Biochemist: The target is the DUF448 domain-containing protein from Brevibacterium.

Target sequence: MCIGCRGRAPAGQLLRLVSQPGSPPHVRVDPDRSLPGRGASIHRTEQCWSAALKKNAFARALRSPGIRVPDWASIDHGKWLSKMDTQQ

Starting minibinder: SAEDYSKEEILAIMNEEADMIFKSAEIRRITKSLLASAFEKNKDKSADELWDIYAEIIDNYADKVQ

Co-folded model of the target and the binder:
Amino acid sequence: MCIGCRGRAPAGQLLRLVSQPGSPPHVRVDPDRSLPGRGASIHRTEQCWSAALKKNAFARALRSPGIRVPDWASIDHGKWLSKMDTQQ
Amino acid sequence: SAEDYSKEEILAIMNEEADMIFKSAEIRRITKSLLASAFEKNKDKSADELWDIYAEIIDNYADKVQ
Repeated sequence: MCIGCRGRAPAGQLLRLVSQPGSPPHVRVDPDRSLPGRGASIHRTEQCWSAALKKNAFARALRSPGIRVPDWASIDHGKWLSKMDTQQ
Repeated sequence: SAEDYSKEEILAIMNEEADMIFKSAEIRRITKSLLASAFEKNKDKSADELWDIYAEIIDNYADKVQ
């Protein structure tokens, strides 16, 4: 279920998100669905990303109050993937 | 972690969520009343179960007013 619009969709249409540990924790994109832990799912659209931000859905779905959420533009640029490729 | 929050802390977090998300004082009051009622009704539930119950309450109202 997409945390932005709460619509059901096949897993291939949804982007998996996890909480990366930190102070504060950060949203990490998991496009390969390979990372362990509690995950959330969202449509790969700016509209769903913005909706989730407005209702603070990332923190609730990932059980991570205060979680930092990157801008949508950052996800679509290699910077996001480069920072998330290292599994520390 | 599995021991992230006590049941009282989870309620406080969700009350803060309602304050952050909802512009209408009426919706905030209704939502907080539902959270308090769920706390009283679900005393035998685990913290994980309470989190999911509360999140559903918040999500339902967030979808209706946004």

Structural biologist: All structures and binding outcomes here are computed, not measured.

Biochemist: What does E17->Q + S24->D + A25->K do to the binder?

Structural biologist: E17, in helix 1, hydrogen-bonds to target N56 and forms a salt bridge with target R60; the other two make no lasting contact. The mutant ranks about the same and is set aside. Q17 hydrogen-bonds to both partners, so charge seems dispensable here.

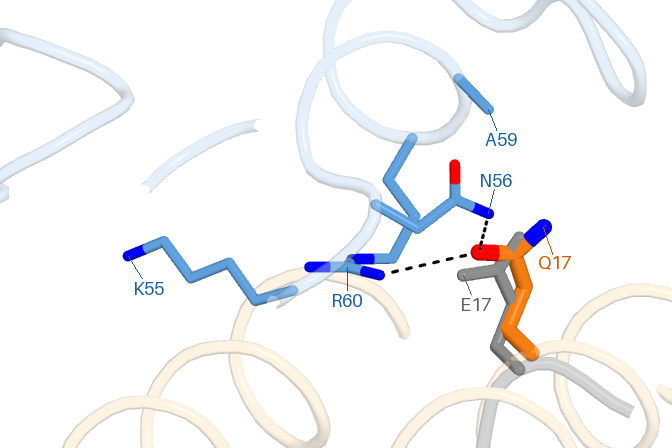
E17->Q beside target K55, N56, A59 and R60, with the old side chain gray, the new orange and the target's residues blue. Dashes in these pictures mark polar contacts in a single prediction; only those that persist from model to model count as bonds in the text.

Biochemist: And E17->W?

Structural biologist: Giving up those same polar contacts is predicted to be harmless, though the incumbent stays. Tryptophan lies against target A59, R60 and P65, and this packing probably offsets the loss.

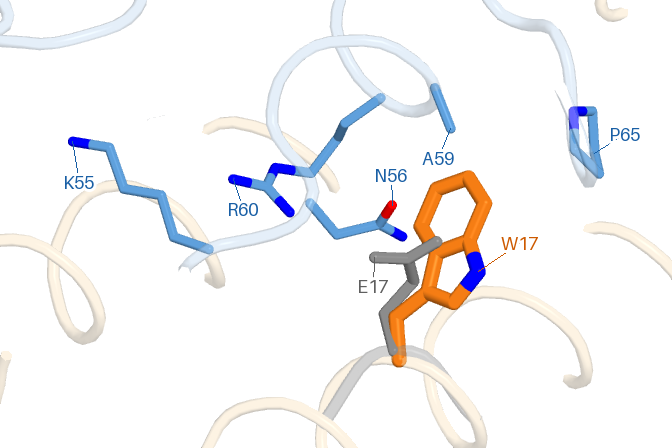
E17->W with target K55, N56, A59, R60 and P65.

Biochemist: What about D52->S, in helix 3?

Structural biologist: D52 pairs with target R38 and R63. The mutant ranks better and becomes the incumbent. Serine hydrogen-bonds to target R63 while binder D48 picks up target R38, perhaps a better arrangement of charges in this background.

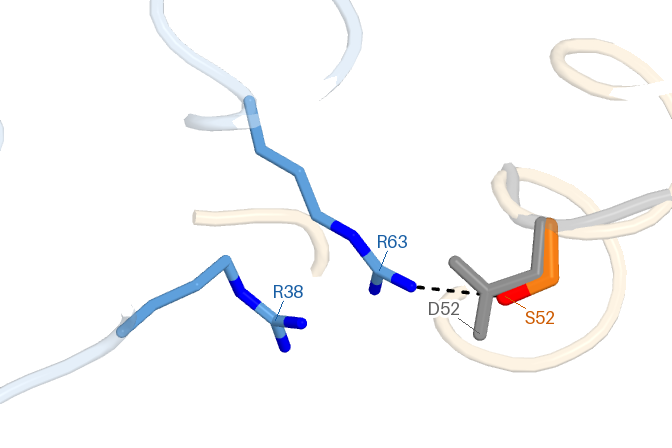
D52->S with target R38 and R63.

Biochemist: Next door, W51->Y?

Structural biologist: W51 hydrogen-bonds to the target's R60 backbone and rests against its R63 and P65. The mutant ranks far worse, with no reliable binding pose. This interface may depend on the larger ring.

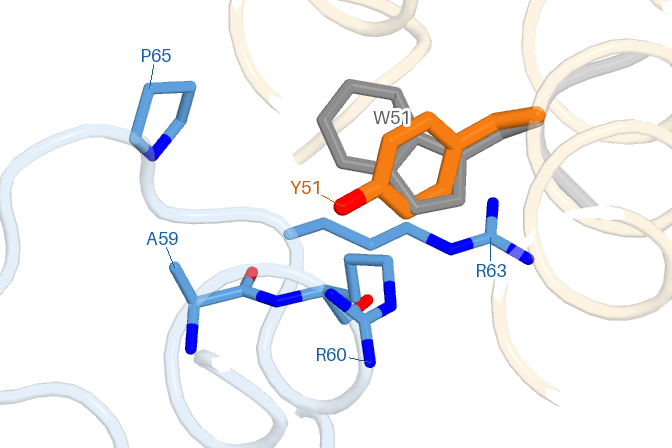
W51->Y overlaid on the incumbent's pose, with target A59, R60, R63 and P65.

Biochemist: How about S1->P + W51->Y + S52->D + A55->P?

Structural biologist: Besides W51's contacts, S1 grazes target R63, S52 hydrogen-bonds to it, and A55 brushes target R60. The set is predicted to be very harmful, and no convincing complex forms. Proline may distort helix 3, compounding the tryptophan's loss.

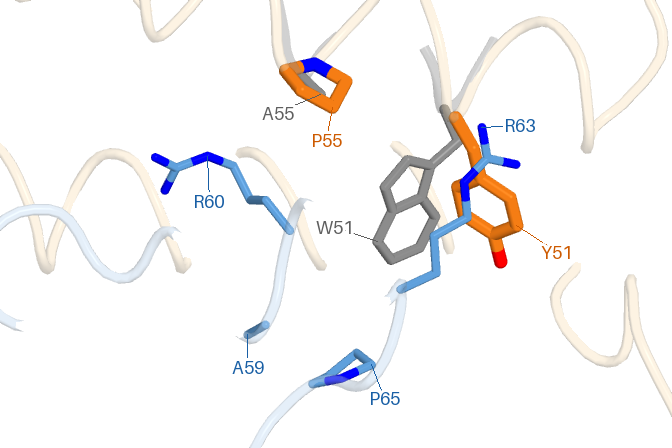
W51->Y + A55->P overlaid on the incumbent's pose, with target A59, R60, R63 and P65.

Biochemist: And Y5->L + A55->D + I58->Y + D63->N?

Structural biologist: Y5 touches target P65, A55 and I58 adjoin target R60, and D63 bridges target R6 and K55. The modelled interaction gets much weaker, leaving the pose uncertain. Lost charge or crowding could be responsible, but no mutation is isolated.

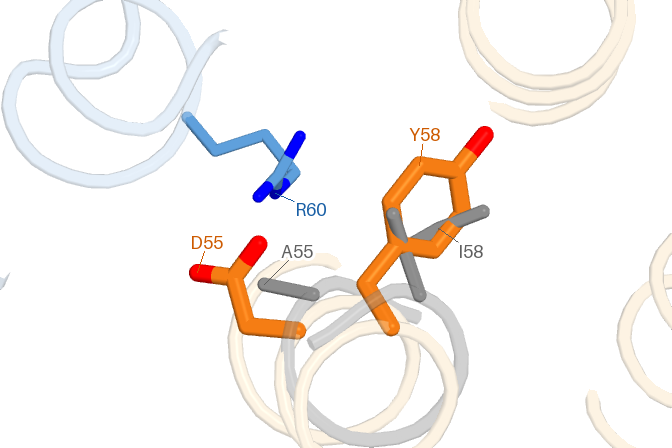
I58->Y + A55->D overlaid on the incumbent's pose, with target R60.

Biochemist: What happens with A2->R + I21->Y + E56->D?

Structural biologist: A2 skims target R63, I21 sits against target K55 and N56, and E56 has no regular partner. This ranks far worse, without a dependable pose. Arginine might repel this basic surface, or tyrosine might be too bulky.

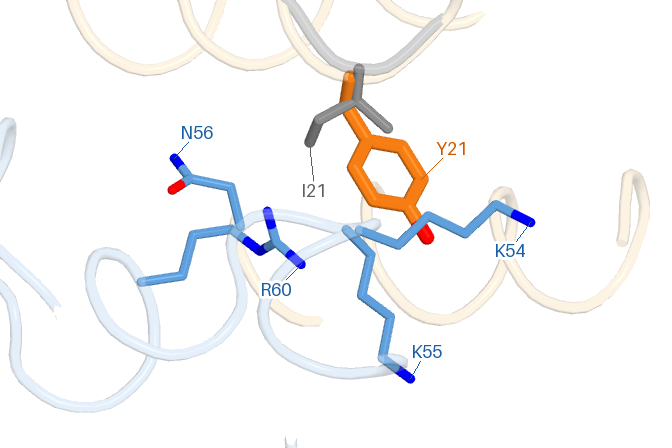
I21->Y overlaid on the incumbent's pose, with target K54, K55, N56 and R60.

Biochemist: And E17->W + S52->D + A55->D?

Structural biologist: E17 holds target N56 and R60, S52 holds target R63, and A55 hardly reaches target R60. The modelled interaction gets stronger, making this the incumbent. W17 covers target A59, R60 and P65, D52 pairs with target R63, and D55 gains a salt bridge and backbone hydrogen bond with target R60. Only D55 distinguishes this from the earlier neutral E17->W mutant, so the new acid probably drives the gain.

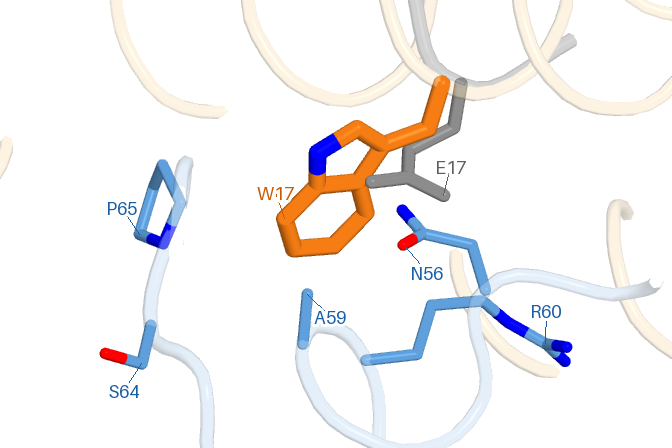
E17->W with target N56, A59, R60, S64 and P65.

Biochemist: What does W51->Y do in this background?

Structural biologist: W51 now leans only on target R63. The mutant ranks worse. Tyrosine keeps that contact and hydrogen-bonds to the target's R60 backbone, but binder D55 loses its packing against that arginine, which may be the cost.

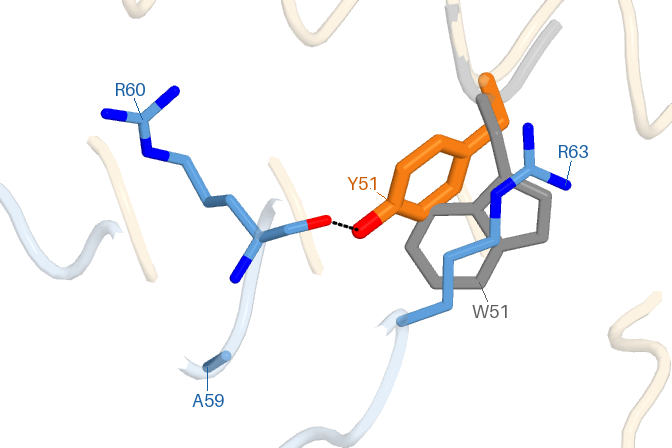
W51->Y with target A59, R60 and R63.

Biochemist: And as part of S1->N + M20->Q + W51->Y?

Structural biologist: S1 has no stable contact, M20 grazes target N56, and W51 meets target R63. Together they are predicted to be very harmful. The contacts change as with tyrosine alone and don't explain the larger drop.

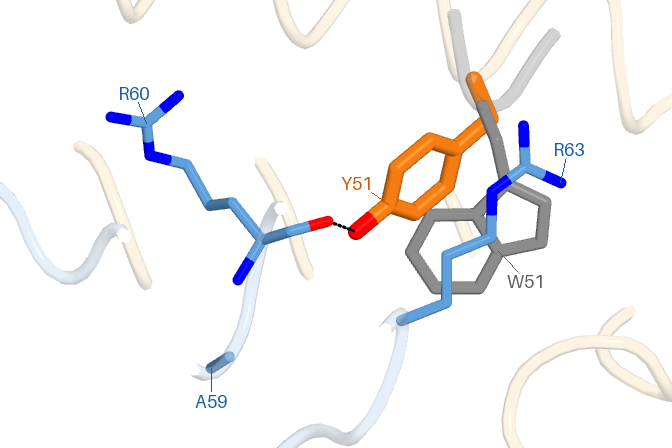
W51->Y beside target A59, R60 and R63.

Biochemist: How does I13->V + D55->S + D63->E + Q66->R fare?

Structural biologist: I13 touches target P65, D55 grips target R60, D63 bridges target R6 and K55, and Q66 brushes target K54. It ranks far worse and cannot be placed reliably. Losing D55's charge is one plausible cause among several.

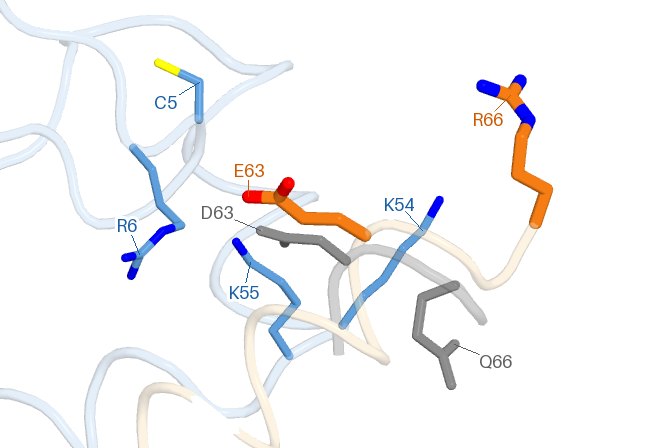
D63->E + Q66->R overlaid on the incumbent's pose, with target C5, R6, K54 and K55.

Biochemist: What about I13->L + M20->G + W51->Y + N60->D?

Structural biologist: The first three meet target P65, N56 (faintly) and R63, respectively; binder N60 has no steady partner. This ranks better and becomes the incumbent. L13 keeps target P65, G20 makes no lasting contact, Y51 engages target R60 and R63, and D60 pairs with target R6. The binder's N-terminal loop also docks through A2 and E3, while its Y5 leaves target P65. Since tyrosine alone is predicted to be harmful, its companions presumably compensate.

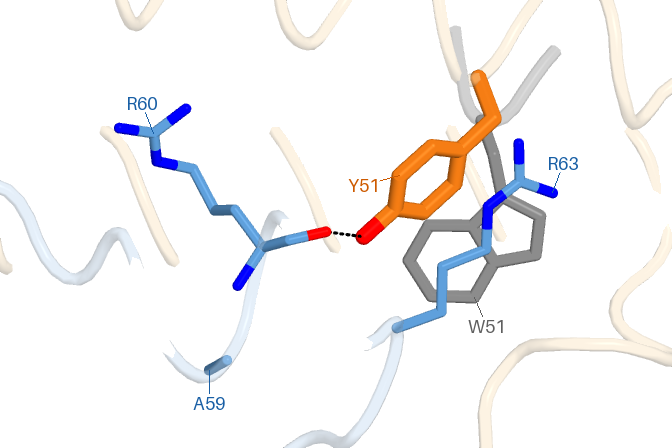
W51->Y among target A59, R60 and R63.

Biochemist: And D55->T alone?

Structural biologist: D55 forms a salt bridge with target R60. The modelled interaction gets much weaker, and no trustworthy pose remains. Threonine is uncharged and its branching suits helices poorly; either could matter.

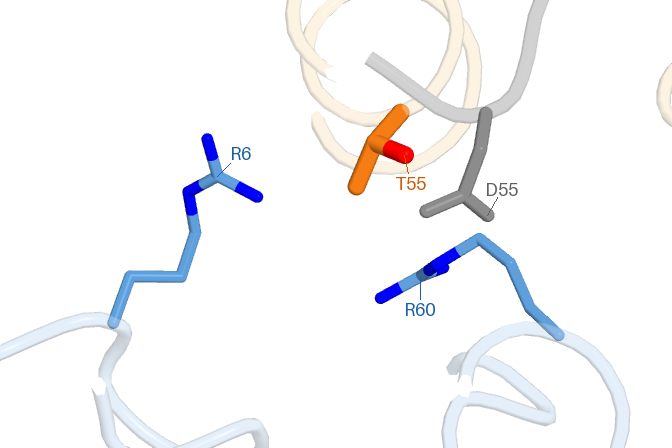
D55->T overlaid on the incumbent's pose, with target R6 and R60.

Biochemist: What of A2->S + W17->Q + Y51->W + D55->A?

Structural biologist: A2 pairs backbones with target R63, W17 covers target A59, R60 and P65, and Y51 and D55 both hold target R60. The mutant ranks far worse. Q17 and W51 make hydrogen bonds, but A55 merely touches target R60, S2 disengages, and binder E3 and D48 release target R38. The lost salt bridges probably contribute.

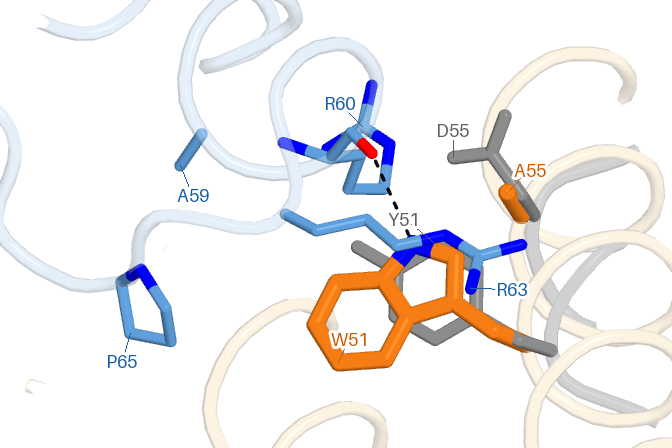
Y51->W + D55->A with target A59, R60, R63 and P65.

Biochemist: And A2->P + E3->S + W17->Q + D60->N?

Structural biologist: A2 and W17 sit as just described, while E3 pairs with target R38 and D60 with target R6. This is predicted to be very harmful, with no clear pose. Two acids, a large ring and a backbone NH disappear together, so blame is hard to assign.

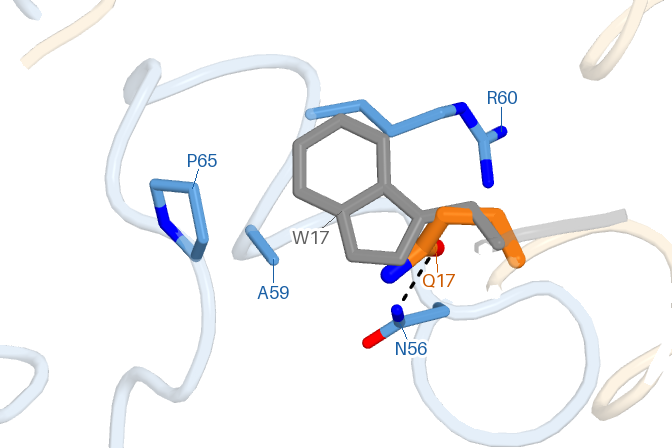
W17->Q overlaid on the incumbent's pose, with target N56, A59, R60 and P65.

Biochemist: At the C-terminus, Q66->K?

Structural biologist: Q66 only skims target K54. The mutant ranks worse. Lysine finds no stable contact, possibly because the like charges repel.

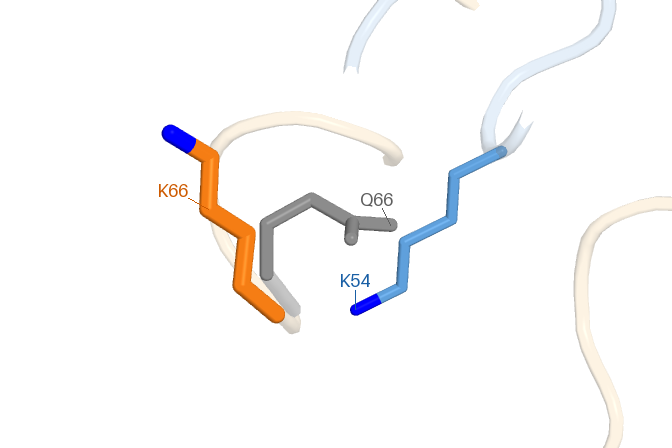
Q66->K with target K54.

Biochemist: And E56->D?

Structural biologist: E56, in helix 3, now pairs with target R6. The ranking is essentially unchanged, and the incumbent stays. Aspartate keeps the salt bridge, so either length seems to serve.

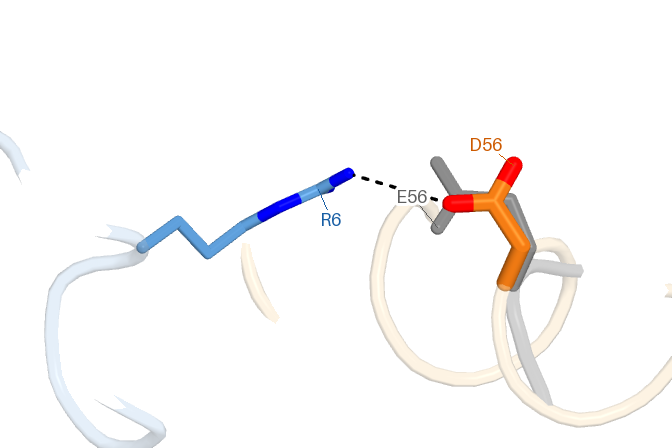
E56->D with target R6.

Biochemist: Which design is best overall?

Structural biologist: The one carrying I13->L + E17->W + M20->G + W51->Y + A55->D + N60->D. It ranks far better than the start, with a confidently predicted interface.

Its sequence: SAEDYSKEEILALMNEWADGIFKSAEIRRITKSLLASAFEKNKDKSADELYDIYDEIIDDYADKVQ

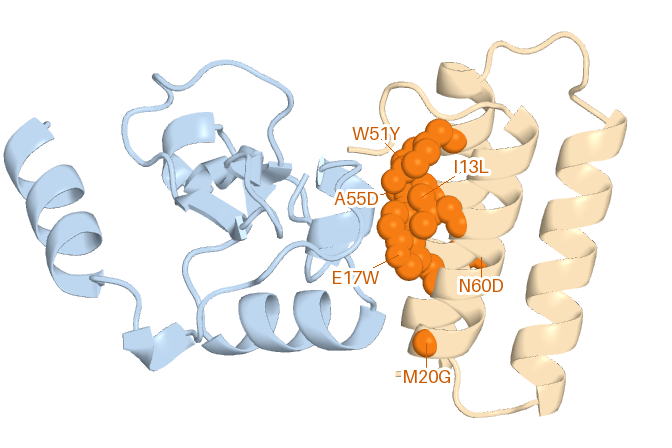
The final complex, with the target pale blue, the binder pale orange and side chains that differ from the start as orange spheres.

Biochemist: So what does this target want from a binder?

Structural biologist: The predictions favor an acidic helix facing its basic residues. The best-supported choice is binder D55 against target R60. Around it, binder D48 and D52 pair with target R63, while binder E56, D59, D60 and D63 surround target R6, the acids at 59 and 63 also reaching target K55.

They also favor nonpolar packing beside those charges: binder L13 and W17 on target P65, binder I58 on target R60, and binder I21 and A62 on target K55. In the binder's N-terminal loop, a small A2 and an acidic E3 reach target R63 and R38. Binder position 51 holds an aromatic ring, with tryptophan preferred in direct comparisons and tyrosine succeeding only alongside other mutations.

The predictions argue against removing the acid at binder position 55 or placing lysine at 66. Less certainly, because those mutations come in groups, they disfavor proline in helix 3, tyrosine at 21 or 58, and changes to the docked N-terminal loop.